Biochemist: The target is a SWIM-type domain-containing protein from Microbotryum: MTTPTNVALSTLIASHLASIDSTLTDDHLIVLAHLVGSTNLIVDALHLIDTQGVARLNLPNRQSLYQVSGSTKAYTVHTTPSAASIGRLGFCPCPAFAYSVLKTQQNVLCKHLLAVLICERLDTFVDKQVGLKWLAAWSSGFRTLQQVPPT

The starting design is an 85-residue minibinder: MEKYLIVPASELDKKTGYYSFNVFDENGNLVMSVMLEFKSPDVRIHYFNGDVVYSLDELSDESAEKVLELAKKVKEKAKEIIAAQ

Structure prediction before any mutation:
Amino acid sequence: MTTPTNVALSTLIASHLASIDSTLTDDHLIVLAHLVGSTNLIVDALHLIDTQGVARLNLPNRQSLYQVSGSTKAYTVHTTPSAASIGRLGFCPCPAFAYSVLKTQQNVLCKHLLAVLICERLDTFVDKQVGLKWLAAWSSGFRTLQQVPPT
Amino acid sequence: MEKYLIVPASELDKKTGYYSFNVFDENGNLVMSVMLEFKSPDVRIHYFNGDVVYSLDELSDESAEKVLELAKKVKEKAKEIIAAQ
């Protein structure tokens, strides 16, 4: 159950992100850092974007599915924009999301989810078309976009 | 029918035991995201058939039963992948 405070924060974060029109200003970042409660999360998310670690996986039904790659680990992330009003901006399988968002509710997002949400406003994704063959290759083990599935 | 494709969403995190999967139907639609925690019996469900849930308590009894059946298949898939490594 998401706390009332985190429902309010998630709603404000979603509203603030919606006000970003393709350009990320210092004022946007200052407000975002305040709402998120951590400048480190902002810096880390921007780093993921700057290193082209945020890929959009284009499925046949146009679902919001992303892969975020850091220096050592990658995660498949998805967003839930319709659920911001109930305190849910998306999902990431990383340990920080599991502990800080799901268990303790100290945060409303992790750096990976934040990076995706920013990319949605700036349209800075690396795009990849993903069919059922690709998904089948992944069923044998986690794969990054740099790993081409066997044919 | 076993018409679902169960795909890892991350590597197994050996420190925490966290291991997450996405479940797709035969048309490539995402129908469920599951976070397993191998150090406990916890299962966290994020997404089911367009609904956003973090807990089975948020679902009808009928939907919760379906989620639990799929989650069992996800756990068996996770064990298969671990055993093959």

How does it sit?

Structural biologist: Every structure and binding outcome here is computed, not measured. The binder's first strand lies against target Leu135, Trp138 and Ser139, and the following loop pairs backbones with target Thr76. Other binder strands cover target His78, Phe91 and Pro93, while binder Asp13 and Glu58 form salt bridges with target Lys73 and Arg88, respectively.

Biochemist: Each trial makes swaps in the best binder so far, the incumbent. Determine whether predicted binding rises after p.Asp13Tyr.

Structural biologist: No, it falls. Aspartate pairs with target Lys73, whereas neutral tyrosine finds no stable partner. The binder shifts and its Ala9 loses the backbone bond to target Thr76, so the salt bridge may help hold this loop in place.

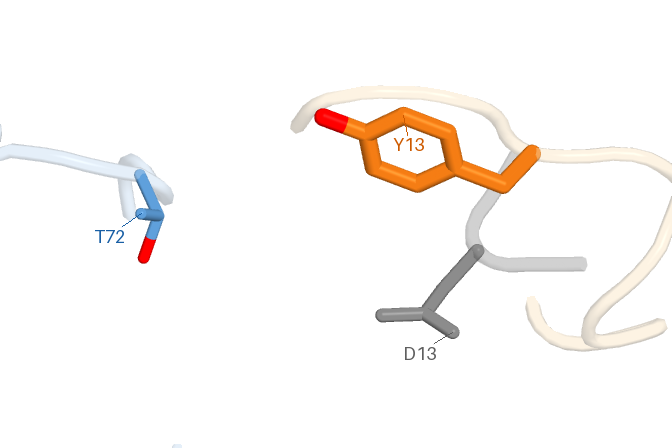
p.Asp13Tyr near target Thr72, with the old binder laid onto the new pose; old side chains are gray, new ones orange and target residues blue. The close-ups each come from a single predicted structure, whose polar contacts are dashed; only those that persist from model to model count as bonds in the text.

Biochemist: Quick check on p.Thr16Ala/p.Phe24Thr/p.Glu58Asp: gain, loss or wash?

Structural biologist: A large predicted loss, with no reliable placement. In the incumbent, Thr16 only grazes target Pro95, Phe24 rests on target Leu65 and Leu135, and Glu58 reaches target Arg88. Shrinking the ring or shortening the acid could each be costly.

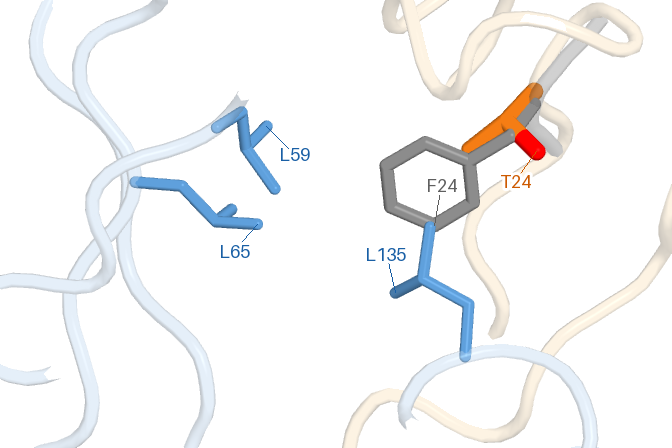
p.Phe24Thr with target Leu59, Leu65 and Leu135, the variant laid onto the earlier pose.

Biochemist: True or false: p.Leu5Ile/p.His46Trp/p.Val52Ile is predicted to bind less tightly than the incumbent.

Structural biologist: False; it is roughly equal, so the incumbent stays. In this loop-and-strand trio, Trp46 keeps target Phe91 and adds Pro93, while Ile5 lets go of target Ala136 and Ile52 of target Ala83. Small gains and losses may cancel.

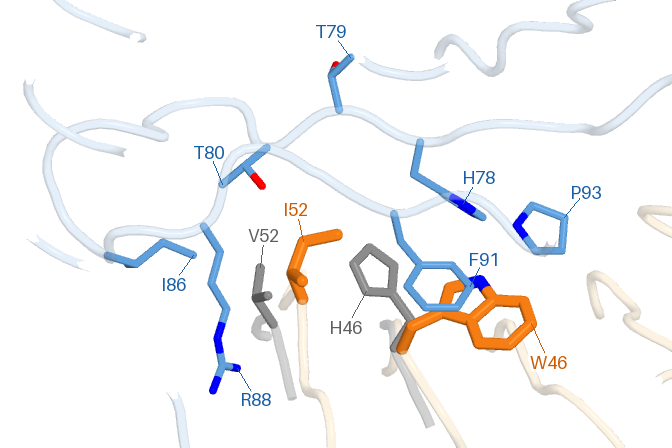
p.Val52Ile/p.His46Trp with target His78, Thr80, Arg88, Phe91 and Pro93.

Biochemist: Is p.Ala9His/p.Phe24Leu/p.Asn27Ile expected to bind more tightly than the incumbent?

Structural biologist: No, far less tightly, and its position is uncertain. Histidine may crowd the loop where binder Ala9 bonds to target Thr76, and leucine may not fill the space left by binder Phe24. Binder Asn27 has no regular contact to lose, but the effects cannot be separated.

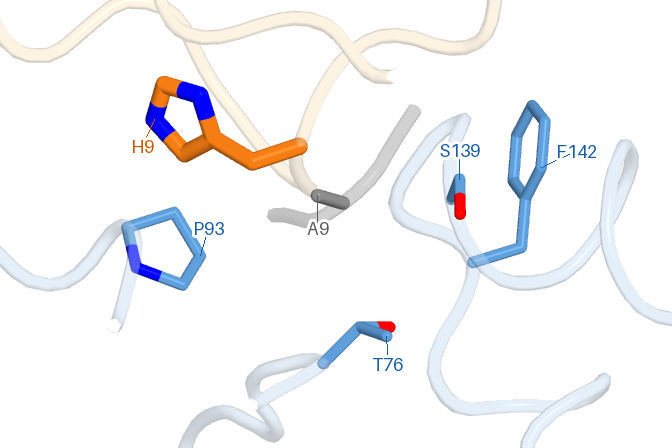
p.Ala9His with target Thr76, Pro93, Ser139 and Phe142.

Biochemist: Does p.Glu11Val/p.Leu30Arg/p.Lys77Leu reduce predicted binding?

Structural biologist: Yes, sharply, leaving no dependable pose. The incumbent's Glu11 lies on target Phe142, its Leu30 on target His78, and its helix residue Lys77 bonds to the backbone of target Ser139. Leucine's side chain cannot make that bond, and arginine brings charge to a packing site; either might matter.

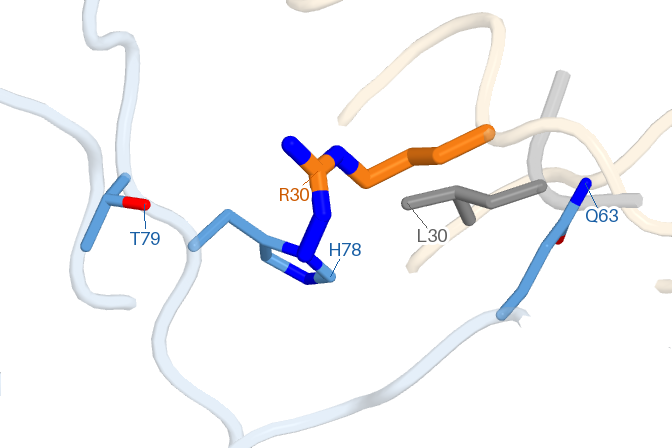
p.Leu30Arg with target Gln63, His78 and Thr79.

Biochemist: Determine whether modelled binding rises after p.Tyr47Trp/p.Tyr54Phe/p.Lys77Phe.

Structural biologist: No, it falls steeply, with no convincing placement. Phenylalanines remove the groups through which binder Tyr54 and Lys77 bond to the backbones of target Gly90 and Ser139. Trp47 also enlarges the ring facing target His78. Extra aromatic surface seems a poor trade here.

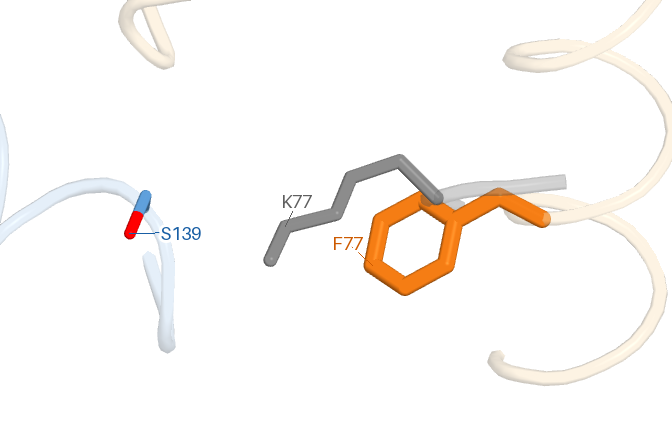
p.Lys77Phe with target Ser139, the variant laid onto the earlier pose.

Biochemist: What about p.Ala9Pro/p.Asn22His/p.Met35Tyr: gain, loss or wash?

Structural biologist: A heavy predicted loss, and the pose is unresolved. Proline lacks the backbone NH available to binder Ala9 at target Thr76. Tyrosine may fit poorly where flexible Met35 meets target Phe91, Pro93 and Ala98. Binder Asn22 has only glancing contacts beforehand.

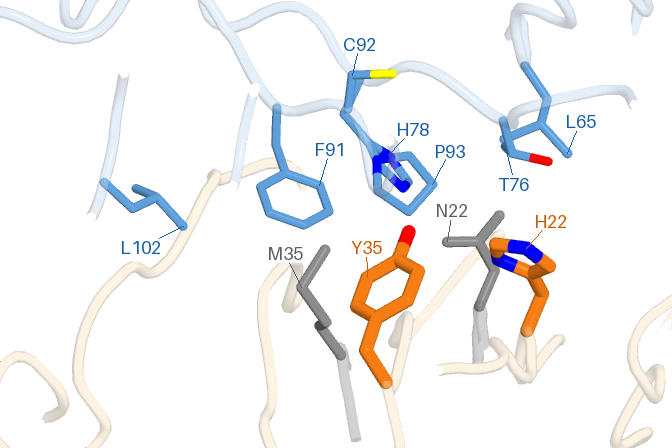
p.Met35Tyr/p.Asn22His with target Leu65, Thr76, His78, Phe91 and Pro93.

Biochemist: True or false: p.Ser10Leu/p.Met35Ile/p.Glu58Asp is expected to bind less tightly than the incumbent.

Structural biologist: True, much less tightly, with no trustworthy arrangement. Binder Ser10 nestles against target Tyr75 and Pro93, where leucine may be too big. Branched Ile35 and shorter Asp58 could also miss their predecessors' partners.

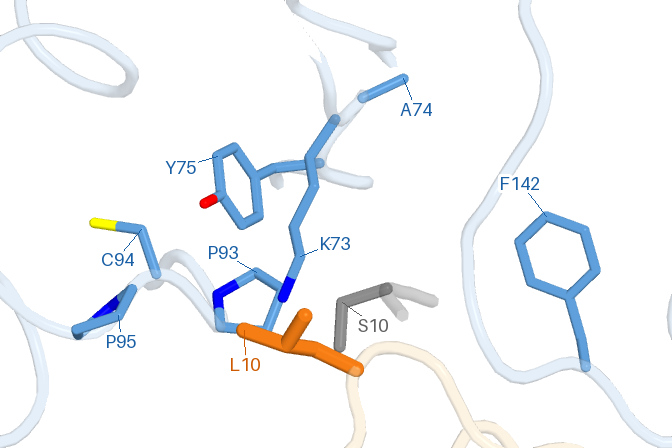
p.Ser10Leu with target Tyr75, Pro93 and Pro95.

Biochemist: Is p.Pro8Tyr predicted to bind more tightly than the incumbent?

Structural biologist: No, far less tightly. Binder Pro8 ends the first strand against target Ser139, Gly141 and Phe142; with tyrosine, no clear pose emerges. Either added bulk or lost backbone rigidity could explain it.

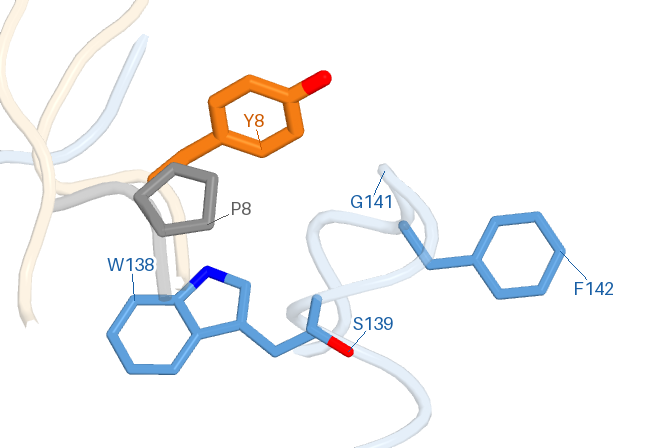
p.Pro8Tyr with target Trp138, Ser139, Gly141 and Phe142.

Biochemist: Does p.Pro8Ala reduce computed binding?

Structural biologist: Yes, greatly. Alanine gives up proline's packing and merely brushes target Thr144 and Leu145, while binder Ala9 loses its backbone pairing with target Thr76. Since small and large replacements both suffer, proline's ring probably shapes the adjoining loop.

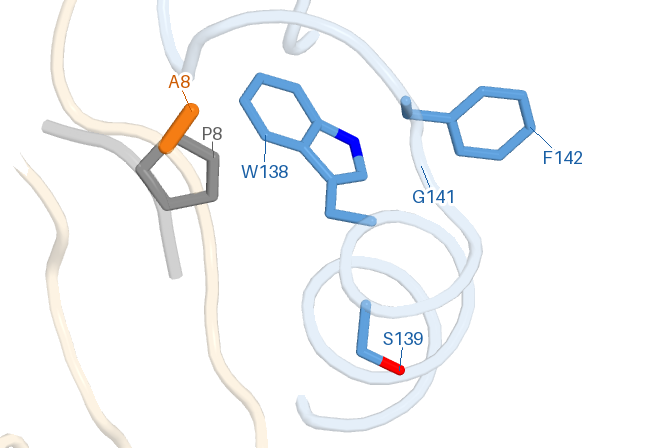
p.Pro8Ala with target Trp138, Ser139, Gly141 and Phe142.

Biochemist: Determine whether predicted binding rises after p.Ile6Gln/p.Tyr54Glu/p.Ile81Leu.

Structural biologist: No, it drops a long way. Glu54 loses tyrosine's packing on target Arg88 and Leu102 and its bond to target Gly90, a plausible cause. Leu81 moves from target Ser140 to Phe142, and binder position 6 remains peripheral.

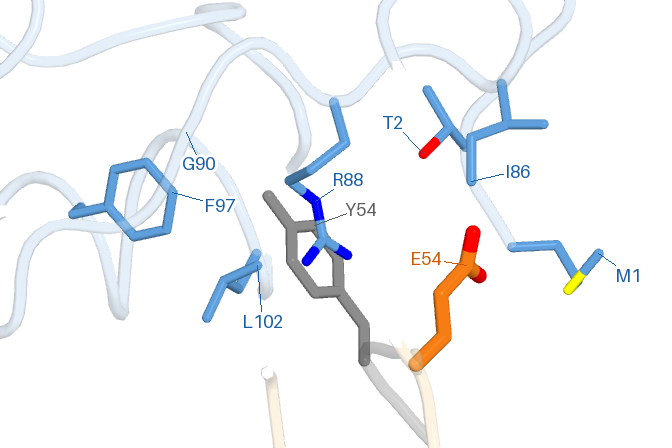
p.Tyr54Glu with target Arg88, Gly90, Phe97 and Leu102.

Biochemist: Quick check on p.Asn27Asp: gain, loss or wash?

Structural biologist: A large predicted loss. This loop asparagine has no persistent contact, and aspartate only skims target Pro60 and Leu132. Charge near those nonpolar residues may be unfavorable, but the contacts don't explain so big a drop.

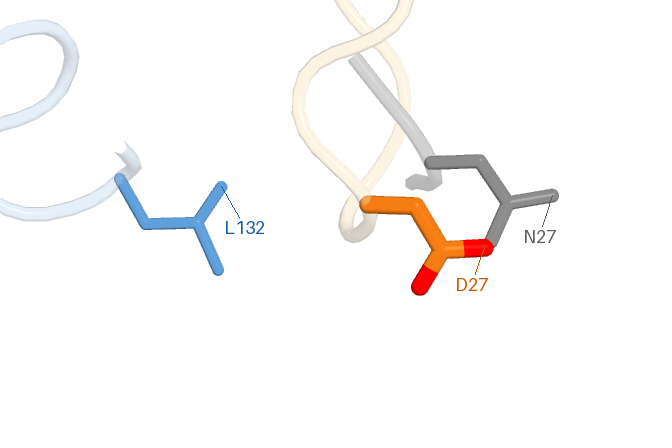
p.Asn27Asp with target Leu132.

Biochemist: True or false: p.His46Tyr is modelled to bind less tightly than the incumbent.

Structural biologist: False; it binds more tightly and becomes the incumbent. Oddly, histidine touches target Phe91, whereas tyrosine has no consistent contact in this prediction. Binder Asn27 and Gly28 gain backbone hydrogen bonds to target Asn61 and Gln63, so the benefit may be indirect.

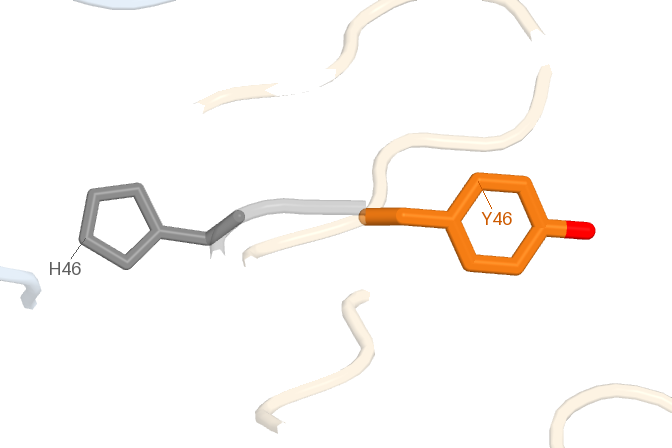
p.His46Tyr, the old binder laid onto the new pose, with no target residue close enough to draw.

Biochemist: Is p.Ser20Asn/p.Leu30Tyr/p.Ile81Leu expected to bind more tightly than this incumbent?

Structural biologist: No, much less tightly, although Asn20 adds a hydrogen bond to target Pro93's backbone and Tyr30 adds one to target His78. Leu81 loosens the helix's packing around target Ser140, and binder Ser33 leaves target Phe91. New hydrogen bonds need not repay lost fit.

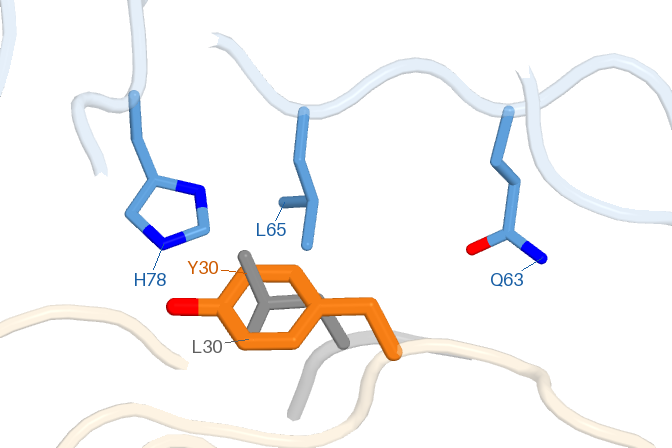
p.Leu30Tyr with target Gln63, Leu65 and His78.

Biochemist: Does p.Tyr47Ser reduce predicted binding?

Structural biologist: Yes, severely. On the binder's fourth strand, this tyrosine lies against target His78 and Phe91; serine scarcely reaches His78. Distant contacts with target Gly141 and Phe142 also disappear, suggesting that the ring steadies the whole binder.

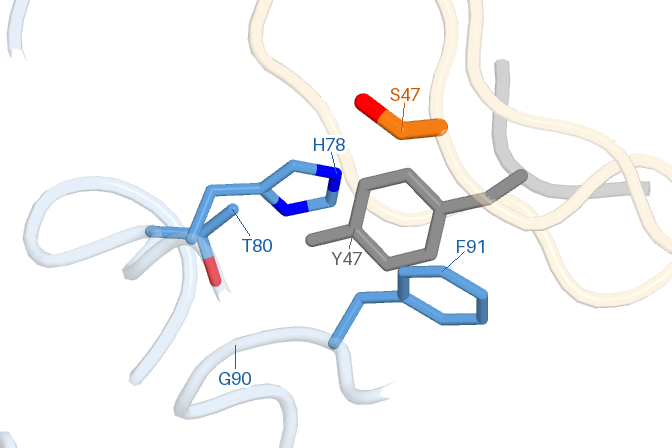
p.Tyr47Ser with target His78, Thr80, Gly90 and Phe91.

Biochemist: Determine whether computed binding rises after p.Pro8Glu/p.Ala9Gln/p.Glu58Val.

Structural biologist: No, it plunges, and no credible pose remains. Binder Glu58 hardly touches the target in this incumbent, so suspicion falls on losing Pro8 and enlarging Ala9 beside target Thr76.

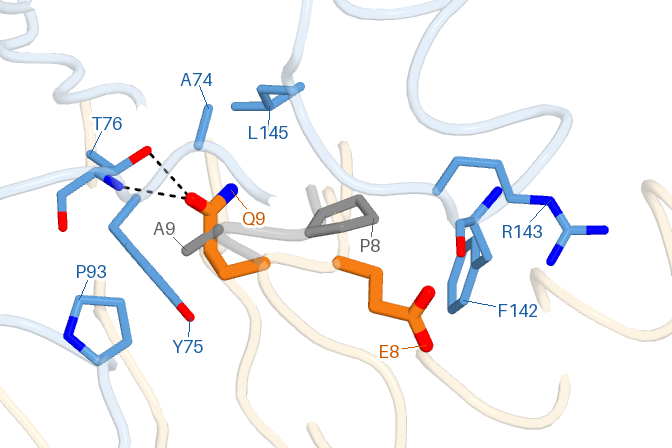
p.Ala9Gln/p.Pro8Glu with target Tyr75, Thr76, Pro93 and Phe142.

Biochemist: And p.Leu5Ile/p.Glu11Pro/p.Tyr18His: gain, loss or wash?

Structural biologist: A predicted gain, and all three carry forward. Position 11 trades target Phe142 for Lys73 and Tyr75, Ile5 keeps target Leu135, and His18 largely withdraws from target Pro95 and Ala98. The binder shifts, gaining hydrogen bonds from its Ile6 to target Ser139 and its Asn22 to target Thr76. Pro11 may stiffen the loop, though no swap is isolated. Binder Pro8 loses its earlier packing, which fits a role in shaping the backbone.

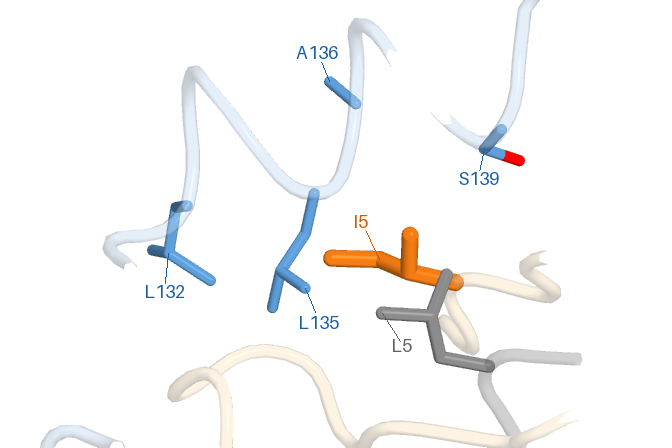
p.Leu5Ile with target Leu132, Leu135, Ala136 and Ser139.

Biochemist: True or false: p.Pro11Ala/p.Asn22Gln/p.Tyr46Phe is predicted to bind less tightly than the new incumbent.

Structural biologist: True, by a wide margin. Ala11 loses target Lys73 and Tyr75, and Gln22 exchanges the bond to target Thr76 for contact with Leu65. Tyr46 now rests on target His78 and Phe91, whereas Phe46 meets Phe91 and Leu102. Each change could contribute.

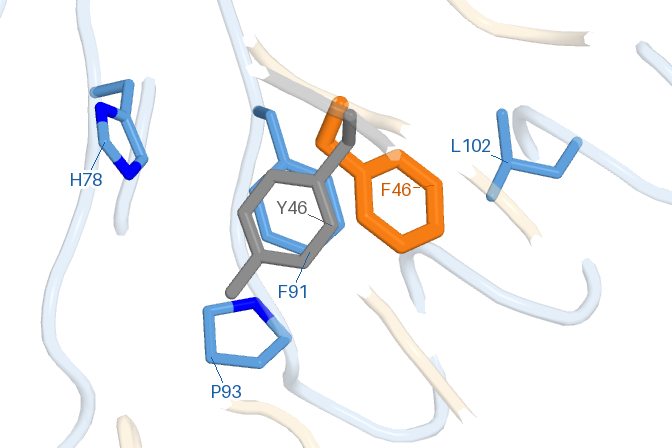
p.Tyr46Phe with target His78, Phe91, Pro93 and Leu102.

Biochemist: Is p.Arg44Phe/p.Ile45Val/p.Ser55Gly expected to bind more tightly than the incumbent?

Structural biologist: Yes, more tightly, and the swaps are kept. Phe44 meets target Phe91 and Leu102 just as arginine does, but an uncharged ring plausibly suits them better. It also removes a positive charge that sits near target Lys103 in the starting design. Binder positions 45 and 55 make no lasting contact before or after, though they could act through the fold.

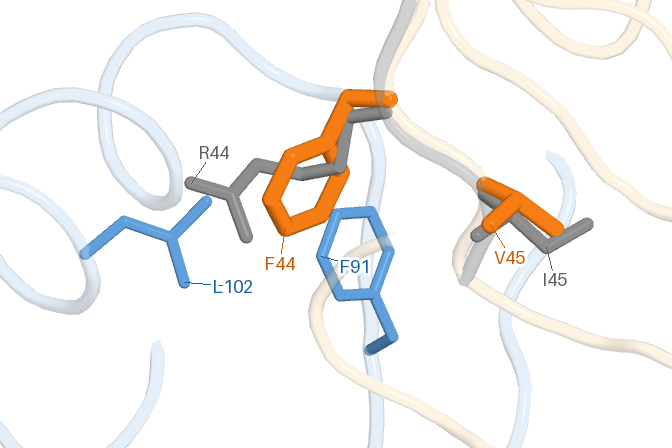
p.Arg44Phe/p.Ile45Val with target Phe91 and Leu102.

Biochemist: Which design comes out best overall?

Structural biologist: That last one, with a confidently modelled interface and far better predicted binding than the start. It carries p.Leu5Ile/p.Glu11Pro/p.Tyr18His/p.Arg44Phe/p.Ile45Val/p.His46Tyr/p.Ser55Gly and reads: MEKYIIVPASPLDKKTGHYSFNVFDENGNLVMSVMLEFKSPDVFVYYFNGDVVYGLDELSDESAEKVLELAKKVKEKAKEIIAAQ

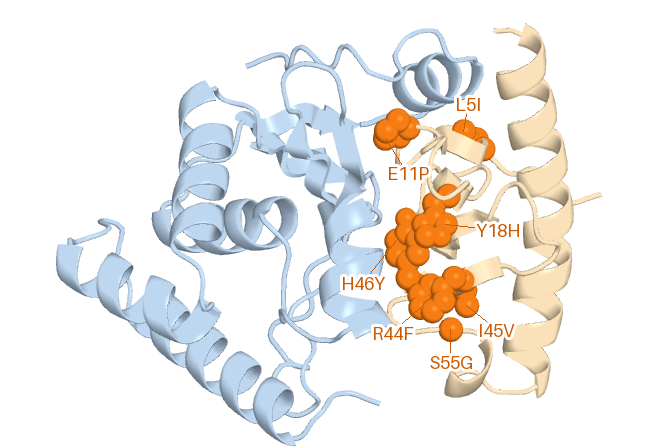
The final complex, with the target pale blue, the binder pale orange and side chains that differ from the start as orange spheres.

Biochemist: So what does this target want from a binder?

Structural biologist: The predictions favor aromatic cover for target His78, Phe91 and Leu102, supplied by binder Phe44, Tyr46, Tyr47 and Tyr54, with flexible Met35 alongside. Binder Ile5 and Phe24 provide nonpolar packing on target Leu135. They also favor a compact, stiff loop, binder Pro8, Ala9, Ser10 and Pro11, that pairs with target Thr76 and fits against Tyr75. Polar links complete the interface: binder Tyr54 to target Gly90, binder Lys77 to target Ser139, and binder Glu58 to target Arg88.

Single swaps argue most clearly against replacing binder Pro8, shrinking Tyr47, making Asn27 acidic or trading Asp13 for tyrosine. With less certainty, since those swaps come in groups, the predictions discourage enlarging binder Ala9 or Ser10, shrinking Phe24, or removing the hydrogen-bonding groups of Tyr54 and Lys77.